# Minibinder variants against a Pseudomonas antitoxin

This site on a Pseudomonas antitoxin posed a problem of mixed chemistry. Nonpolar side chains on its helices lay beside loops bearing charged groups and exposed backbone, so a binder had to cover greasy surface without leaving polar atoms stripped of water and unpaired. All structures and binding effects described here were computed, not measured.

Target sequence: MDVPSTLHAITDTAPSFWLIADQLNARNETERLDYIRSGFPPGWVKVLRNAFRLSNSQLETLLATSVSTLERRQRQQRPLDVVGSERLDRVAALATHAAELFEDQNTARRWMIAPNRALNGLTPLALCETEIGARQARRVLSALQHGAVV

Starting minibinder, 76 residues: MTLKEALAQQEQLISDGKAIMPNNGSIEEKQALLKKIEKFYNDNMDRYYPEDPVRFSLGMQWLRVAASRLVKLLSQ

Backbone model:
């Protein structure tokens, strides 16, 4: 499924990160896996970067791809690879869970990028580079949801 | 303030928050608790207690959740 290039080029109402997260969460697991395997739209990289104010280095580490490769894919209107799409999906899923728990998207965004003592000083966002890291971050949210105190 | 004093205040606020979260208490009681949580959070958000950095931090994060939920309850 192609993302219309005219939508990206002509409007300053491009989807925010939370609209992307909503699109992903509206899909069942099969649809979501198929989307990840096909690759997310390359324009979502800029949305991710802006939402969390990522440096080039942070973006490259998170998506396991160079900025030059990401820029080329956008120029060519080619989807992200499966690795980058999966990592973006983990960020979206974790951020959605935080937003539901905090009932506030700005608070969830701040939580995602803040060094977290319960995560050994790492940010929840950075932990999304791996599934094990994302699981650790999800366990913090679960503890907060159930009122657990360490 | 010492860690012991900080944890005691934090635990009291958490206890108060848990009591009110099922949507108990008046609007005024919810507003009063929200003010106490926000003040405690703002006064202590940069504090670091090396002898127990995880517990105090997790409690602060819980108070952030409680504040967000109180704001939503008060907007209904």
């Amino acid at each position: 499924m192609d993302v219309p290039s005219t939508l990206h080029a002509i409007t300053d109402t491009a989807p925010s990160f939370w609209l992307i997260a909503d699109q992903l969460n509206a899909r069942n697991e099969t649809e979501r896996l198929d989307y990840i395997r096909s690759g997310f739209p390359p324009g979502w990289v800029k949305v991710l970067r802006n939402a969390f104010r990522l440096s080039n280095s942070q973006l490259e580490t998170l998506l396991a791809t160079s900025v030059s490769t990401l820029e080329r894919r956008q120029r060519q209107q080619r989807p992200l690879d499966v690795v980058g799409s999966e990592r973006l999906d983990r960020v979206a899923a974790l951020a959605t869970h935080a937003a539901e728990l905090f009932e506030d998207q700005n608070t969830a965004r701040r939580w995602m990028i803040a060094p977290n003592r319960a995560l050994n000083g790492l940010t929840p966002l950075a932990l999304c580079e791996t599934e094990i890291g994302a699981r650790q971050a999800r366990r913090v949210l679960s503890a907060l949801q159930h009122g657990a105190v360490v | 303030m010492t860690l012991k004093e900080a944890l005691a205040q934090q635990e009291q606020l958490i206890s108060d928050g848990k009591a009110i979260m099922p949507n108990n208490g008046s609007i005024e009681e919810k507003q009063a608790l929200l003010k106490k949580i926000e003040k405690f959070y703002n006064d202590n958000m940069d504090r670091y207690y090396p002898e127990d950095p995880v517990r105090f931090s997790l409690g602060m994060q819980w108070l952030r959740v409680a504040a967000s939920r109180l704001v939503k309850l008060l907007s209904q």

The binder met the target mainly through helix 3. Each mutant was made from the running best, initially the starting design, and compared with it.

## The contact face of helix 3

V65E was predicted to weaken binding greatly. Binder V65 had rested against target L101, F102 and L144, and the mutant could not be placed with confidence. Burying a carboxylate among those nonpolar side chains was probably too costly.

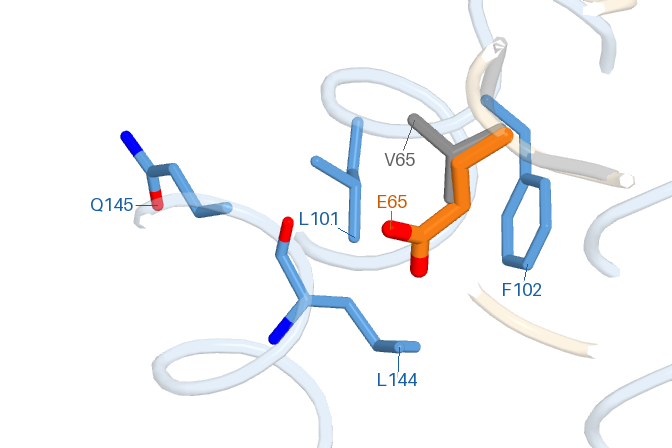
V65E laid onto the earlier pose near target L101, F102 and L144, with the old side chain gray, the new one orange and target residues blue. In every panel, a dashed line is a polar contact in that particular model; some don't hold up in repeat predictions, and the text doesn't count them.

The S57N mutant was far less likely to bind, by the model. Binder S57 had lain against target R117, whereas asparagine gave no reliable complex. Both side chains are polar, so the extra bulk or asparagine's poor fit to helices may have been responsible.

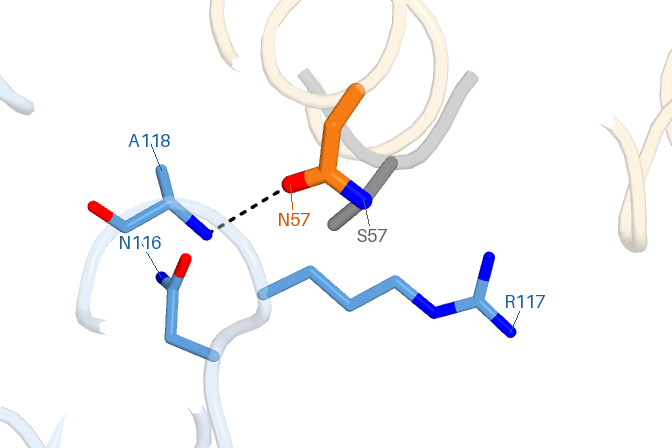
S57N beside target N116, R117 and A118.

R55I was predicted to be harmful. Binder R55 had packed against target V149, and with isoleucine the binding mode became uncertain. A nonpolar residue might seem a natural partner for valine, but arginine's reach or charge apparently mattered more.

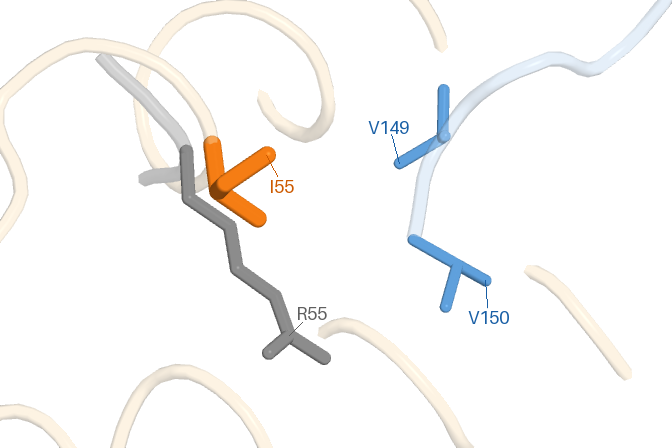
R55I with target V149 and V150.

By the model, V54Y made binding less likely. Binder V54 had sat against A118 in a target loop, and no dependable pose emerged for the mutant. The tyrosine ring may have been too large for the space that valine filled.

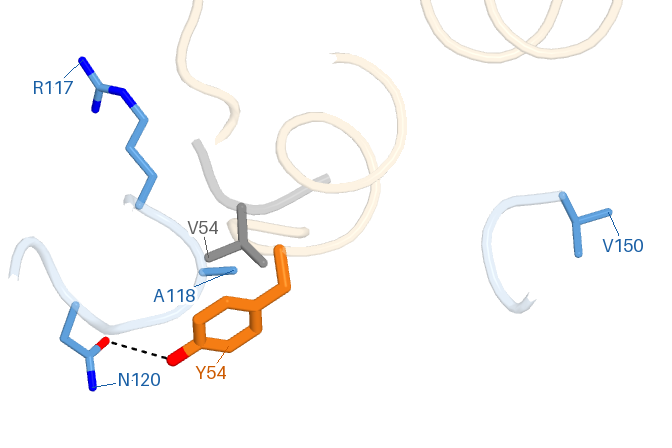
V54Y near target R117, A118, N120 and V150.

## Helix 1, a binder loop and the length of helix 3

P22I was predicted to strengthen binding greatly, and it was carried forward in the running best. Neither residue at this helix 1 position touched the target steadily, and packing was lost between binder K18 and target G147 and between binder S57 and target R117. The contacts therefore did not explain the gain. Proline lacks the amide hydrogen used in helical hydrogen bonds, so replacing it may have steadied the binder's fold.

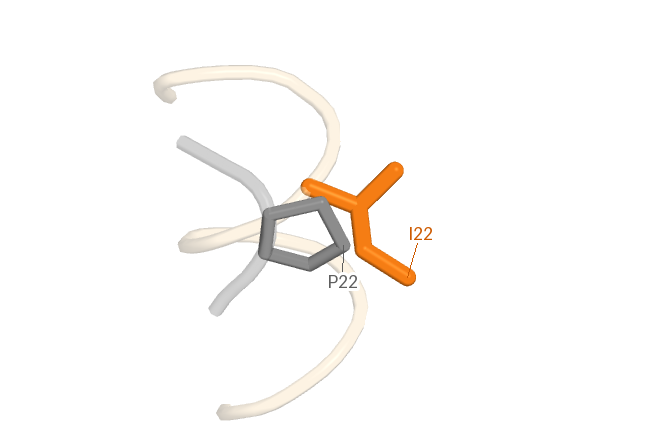
P22I in the binder, with no target residue close enough to be drawn.

R69P was predicted to be very harmful. In the running best, binder R69 hydrogen-bonded to the backbone of target L101 and lay against E103, forming a salt bridge with it. The mutant had no trustworthy pose. Proline could supply neither polar interaction and probably distorted helix 3 as well.

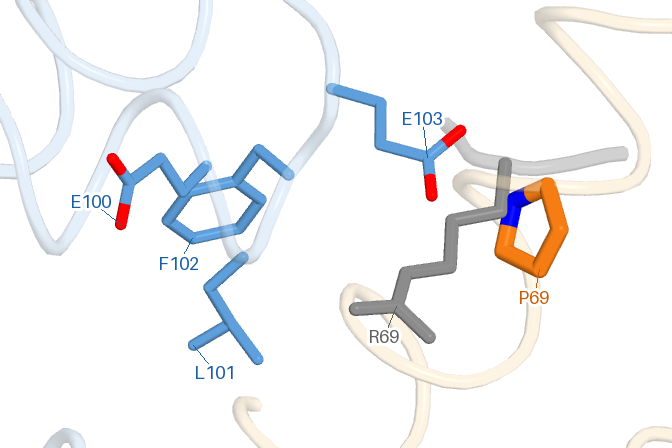
R69P laid onto the earlier pose beside target E100, L101, F102 and E103.

With G59N, binding was predicted to weaken. Binder G59 had only grazed target V149, and asparagine made no lasting contact. So small a difference left the result largely unexplained, though room for a side chain may have been limited.

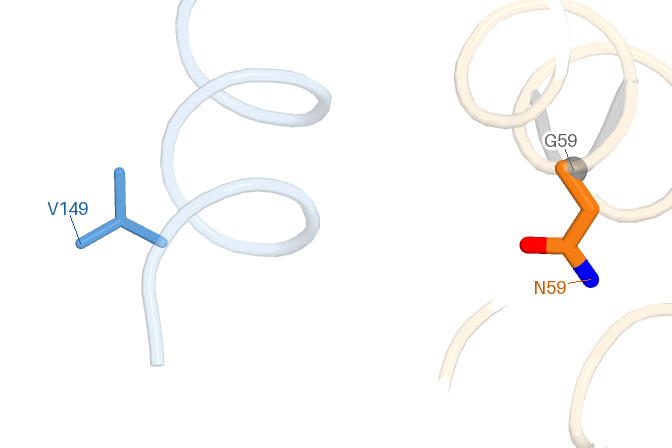
G59N next to target V149.

R55A left the design far less likely to bind, by the model. Binder R55 only brushed target V149 in the running best, and alanine had no steady partner. Elsewhere, binder R47 gained a backbone hydrogen bond to target R117, while binder R64 lost its packing on target T107. As with R55I, the arginine seemed to contribute more than its direct contact suggested.

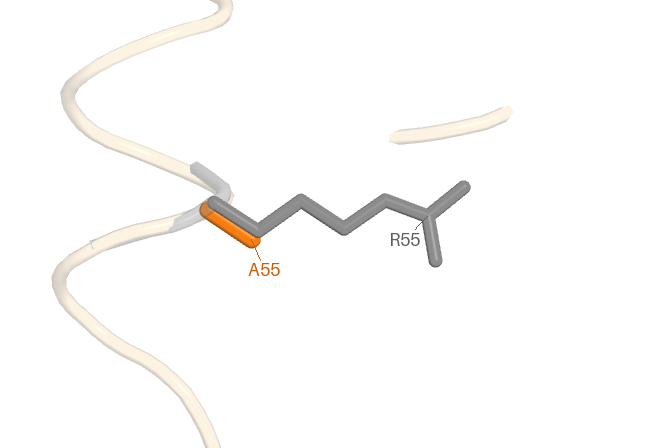
R55A with the old binder laid onto the new pose and no target residue near enough to be drawn.

The charge reversal R47E was predicted to be harmful. R47, in a binder loop, had no consistent target contact, while glutamate lightly touched target R117. Opposite charges might have been expected to help, but no salt bridge appeared, and the contacts offered no clear reason for the loss.

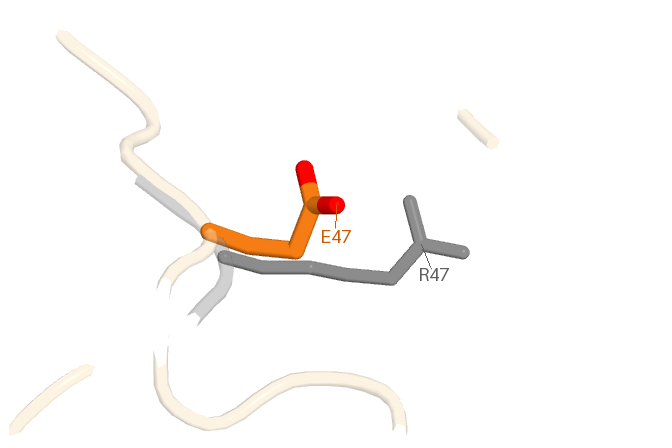
R47E in the binder, with no target residue within drawing range.

L58P was predicted to weaken binding sharply. Binder L58 had packed against target A118 and V149, and the mutant could not be positioned reliably. Proline likely both removed that nonpolar packing and disrupted the main binding helix.

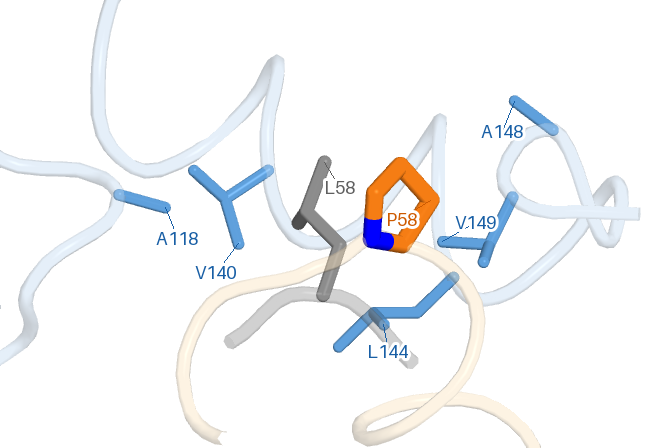
L58P laid onto the earlier pose among target A118, V140, L144 and V149.

The model made S68K much less likely to bind. Binder S68 had nestled against target F102 and hydrogen-bonded to its backbone, whereas lysine yielded no convincing complex. The long, charged side chain probably could not fit where a short hydroxyl had reached the main chain.

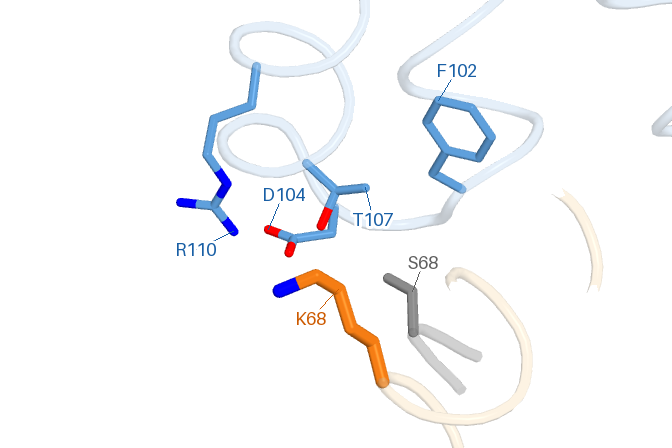
S68K with target F102, D104, T107 and R110.

I14V was predicted to be harmless but offered no clear gain, so it was not kept. On binder helix 1, I14 had touched target V149 and V150, while the shorter valine reached only V149. That contact with V150 appeared dispensable.

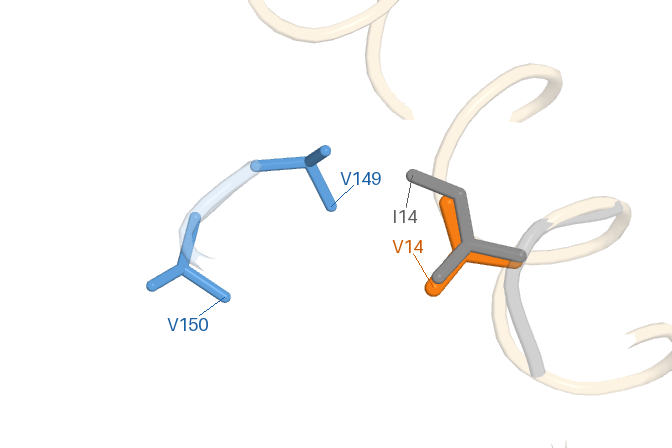
I14V beside target V149 and V150.

R55W was predicted to do considerable harm. The light touch of binder R55 on target V149 gave way to an uncertain pose. Small, branched and aromatic replacements had all fared worse than arginine, which suggested a need for charge or polarity here, although no contact established why.

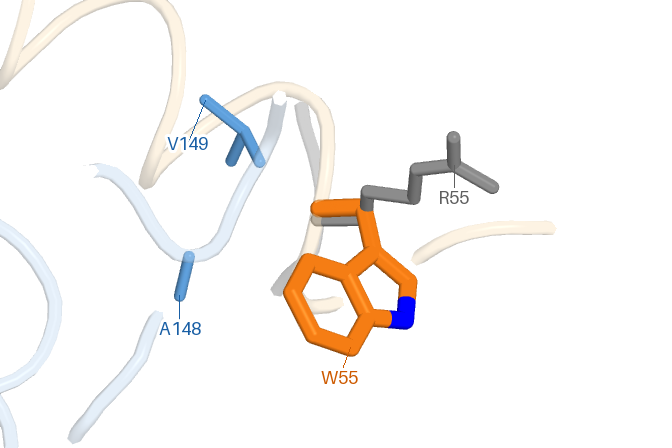
R55W near target A148 and V149.

For K72L, the prediction was much weaker binding. Binder K72 had lain against target E103, and the leucine mutant found no well-defined placement. Even without a salt bridge, a positive side chain plausibly suited this acidic neighbor better than a hydrocarbon did.

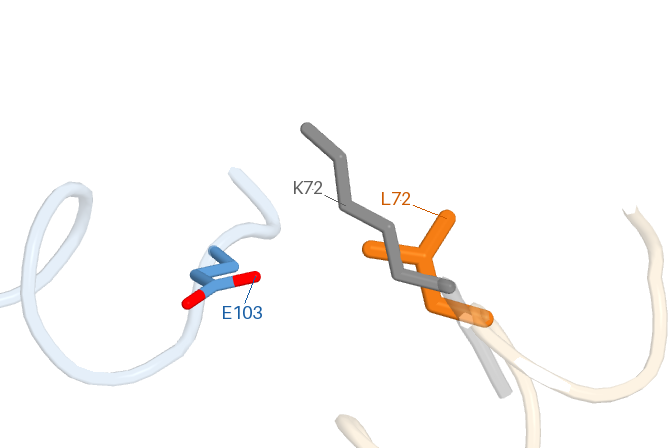
K72L next to target E103.

## Where helix 3 faced the target's chain ends

R64I was predicted to be helpful and joined P22I in the running best. Binder R64 had packed against target F102 and T107, but close to the like charge of target R110. Isoleucine kept the F102 contact and, in a shifted pose, met target M1, V3 and P4. Binder K18 gained packing on target A148, binder E38 met target V3, and binder Y41 hydrogen-bonded to the backbone of target M1. Relief of repulsion and new nonpolar packing may both have contributed.

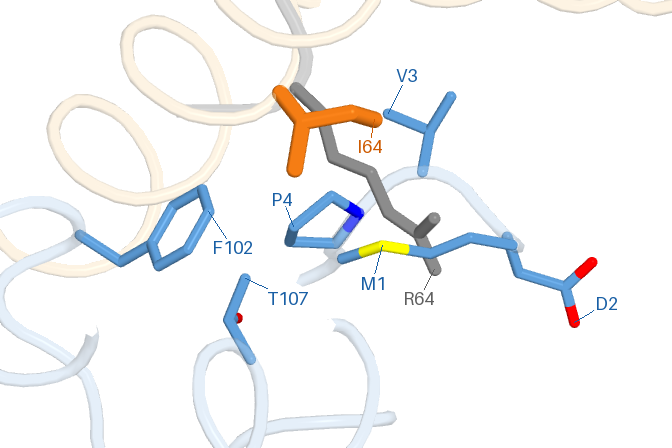
R64I with the old binder laid onto the new pose, near target M1, V3, P4, F102 and T107.

A67F left the design about as likely to bind, by the model, and was not carried forward. Binder A67 had skimmed target V3 and P4, while phenylalanine reached target L7 and H8. However, binder E38 and I64 lost contact with target V3, and binder Y41 lost its hydrogen bond to target M1. The gains and losses seemed to cancel.

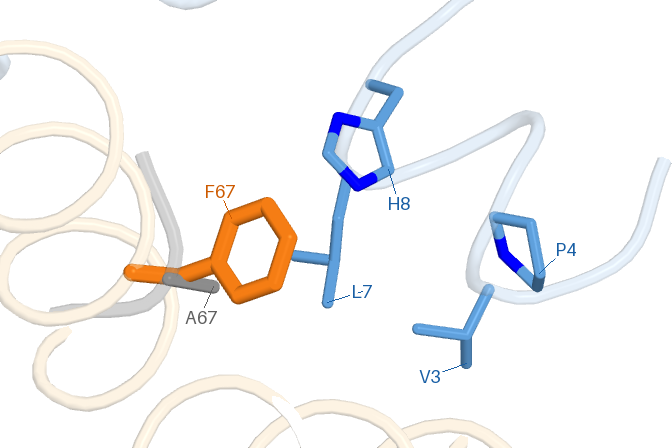
A67F among target V3, P4, L7 and H8.

W62M was predicted to strengthen binding and was kept. Binder W62 had packed against target L144 and A148 and hydrogen-bonded to the L144 backbone. Methionine gave up that bond, retained both packing partners and added target G147. Binder V65 gained contact with target L144 and A148, as did binder R69 with target V149, while binder E38, S57 and I64 lost contact with target V3, R117 and P4, respectively. A slimmer, flexible side chain may have let helix 3 settle closer to the target's C-terminal segment.

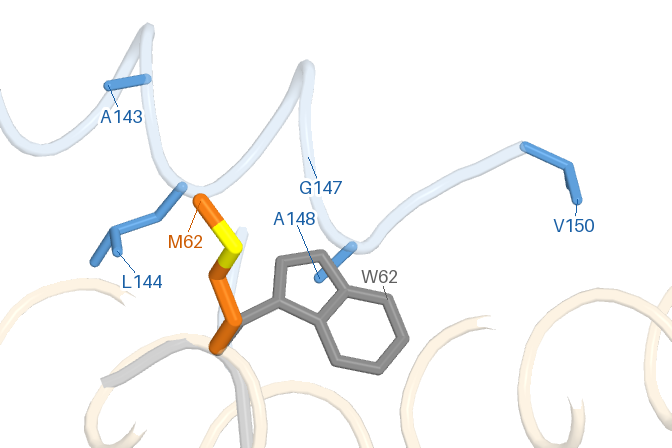
W62M beside target A143, L144, G147, A148 and V150.

## The whole interface

The best design overall combined P22I, R64I and W62M, and by the model it was far more likely to bind than the start. Its interface was confidently predicted, and in it binder I22 packed against target V150.

Final sequence: MTLKEALAQQEQLISDGKAIMINNGSIEEKQALLKKIEKFYNDNMDRYYPEDPVRFSLGMQMLIVAASRLVKLLSQ

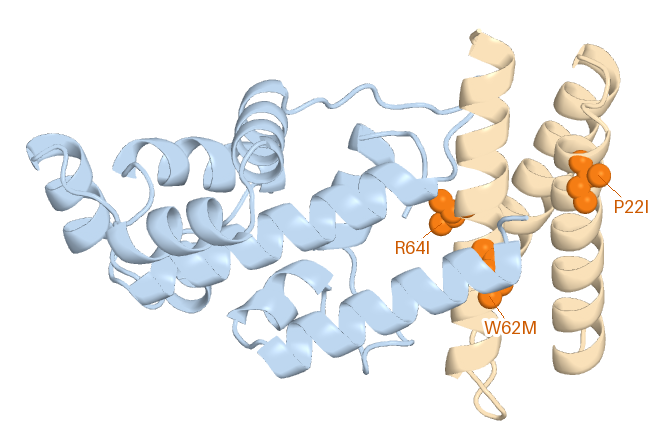
The whole final complex, with the target pale blue, the binder pale orange and the side chains that differ from the start as orange spheres.

The predictions favored an unbroken helix 3 with a nonpolar face of moderately sized side chains. Binder V54 and L58 covered target A118, M62 met target L144, G147 and A148, I64 bridged target M1 and F102, and V65 lay against target L101, F102, L144 and A148.

Around that face, they favored polar residues matched to their partners: a small hydroxyl at binder 68 for the backbone of target F102, and positive side chains at 69 and 72 beside target E103. Binder Q61 hydrogen-bonded to target W111 and N116, and binder K18 and Y41 to the target backbone, though these positions were never varied. Binder R47, R55, S57 and G59 were preferred to the replacements tried, despite making little direct contact.

The predictions disfavored proline in the binder's helices, a negative charge at 65, arginine at 64 near target R110, larger side chains at 54, 57, 59 and 68, and nonpolar replacements at 55 and 72.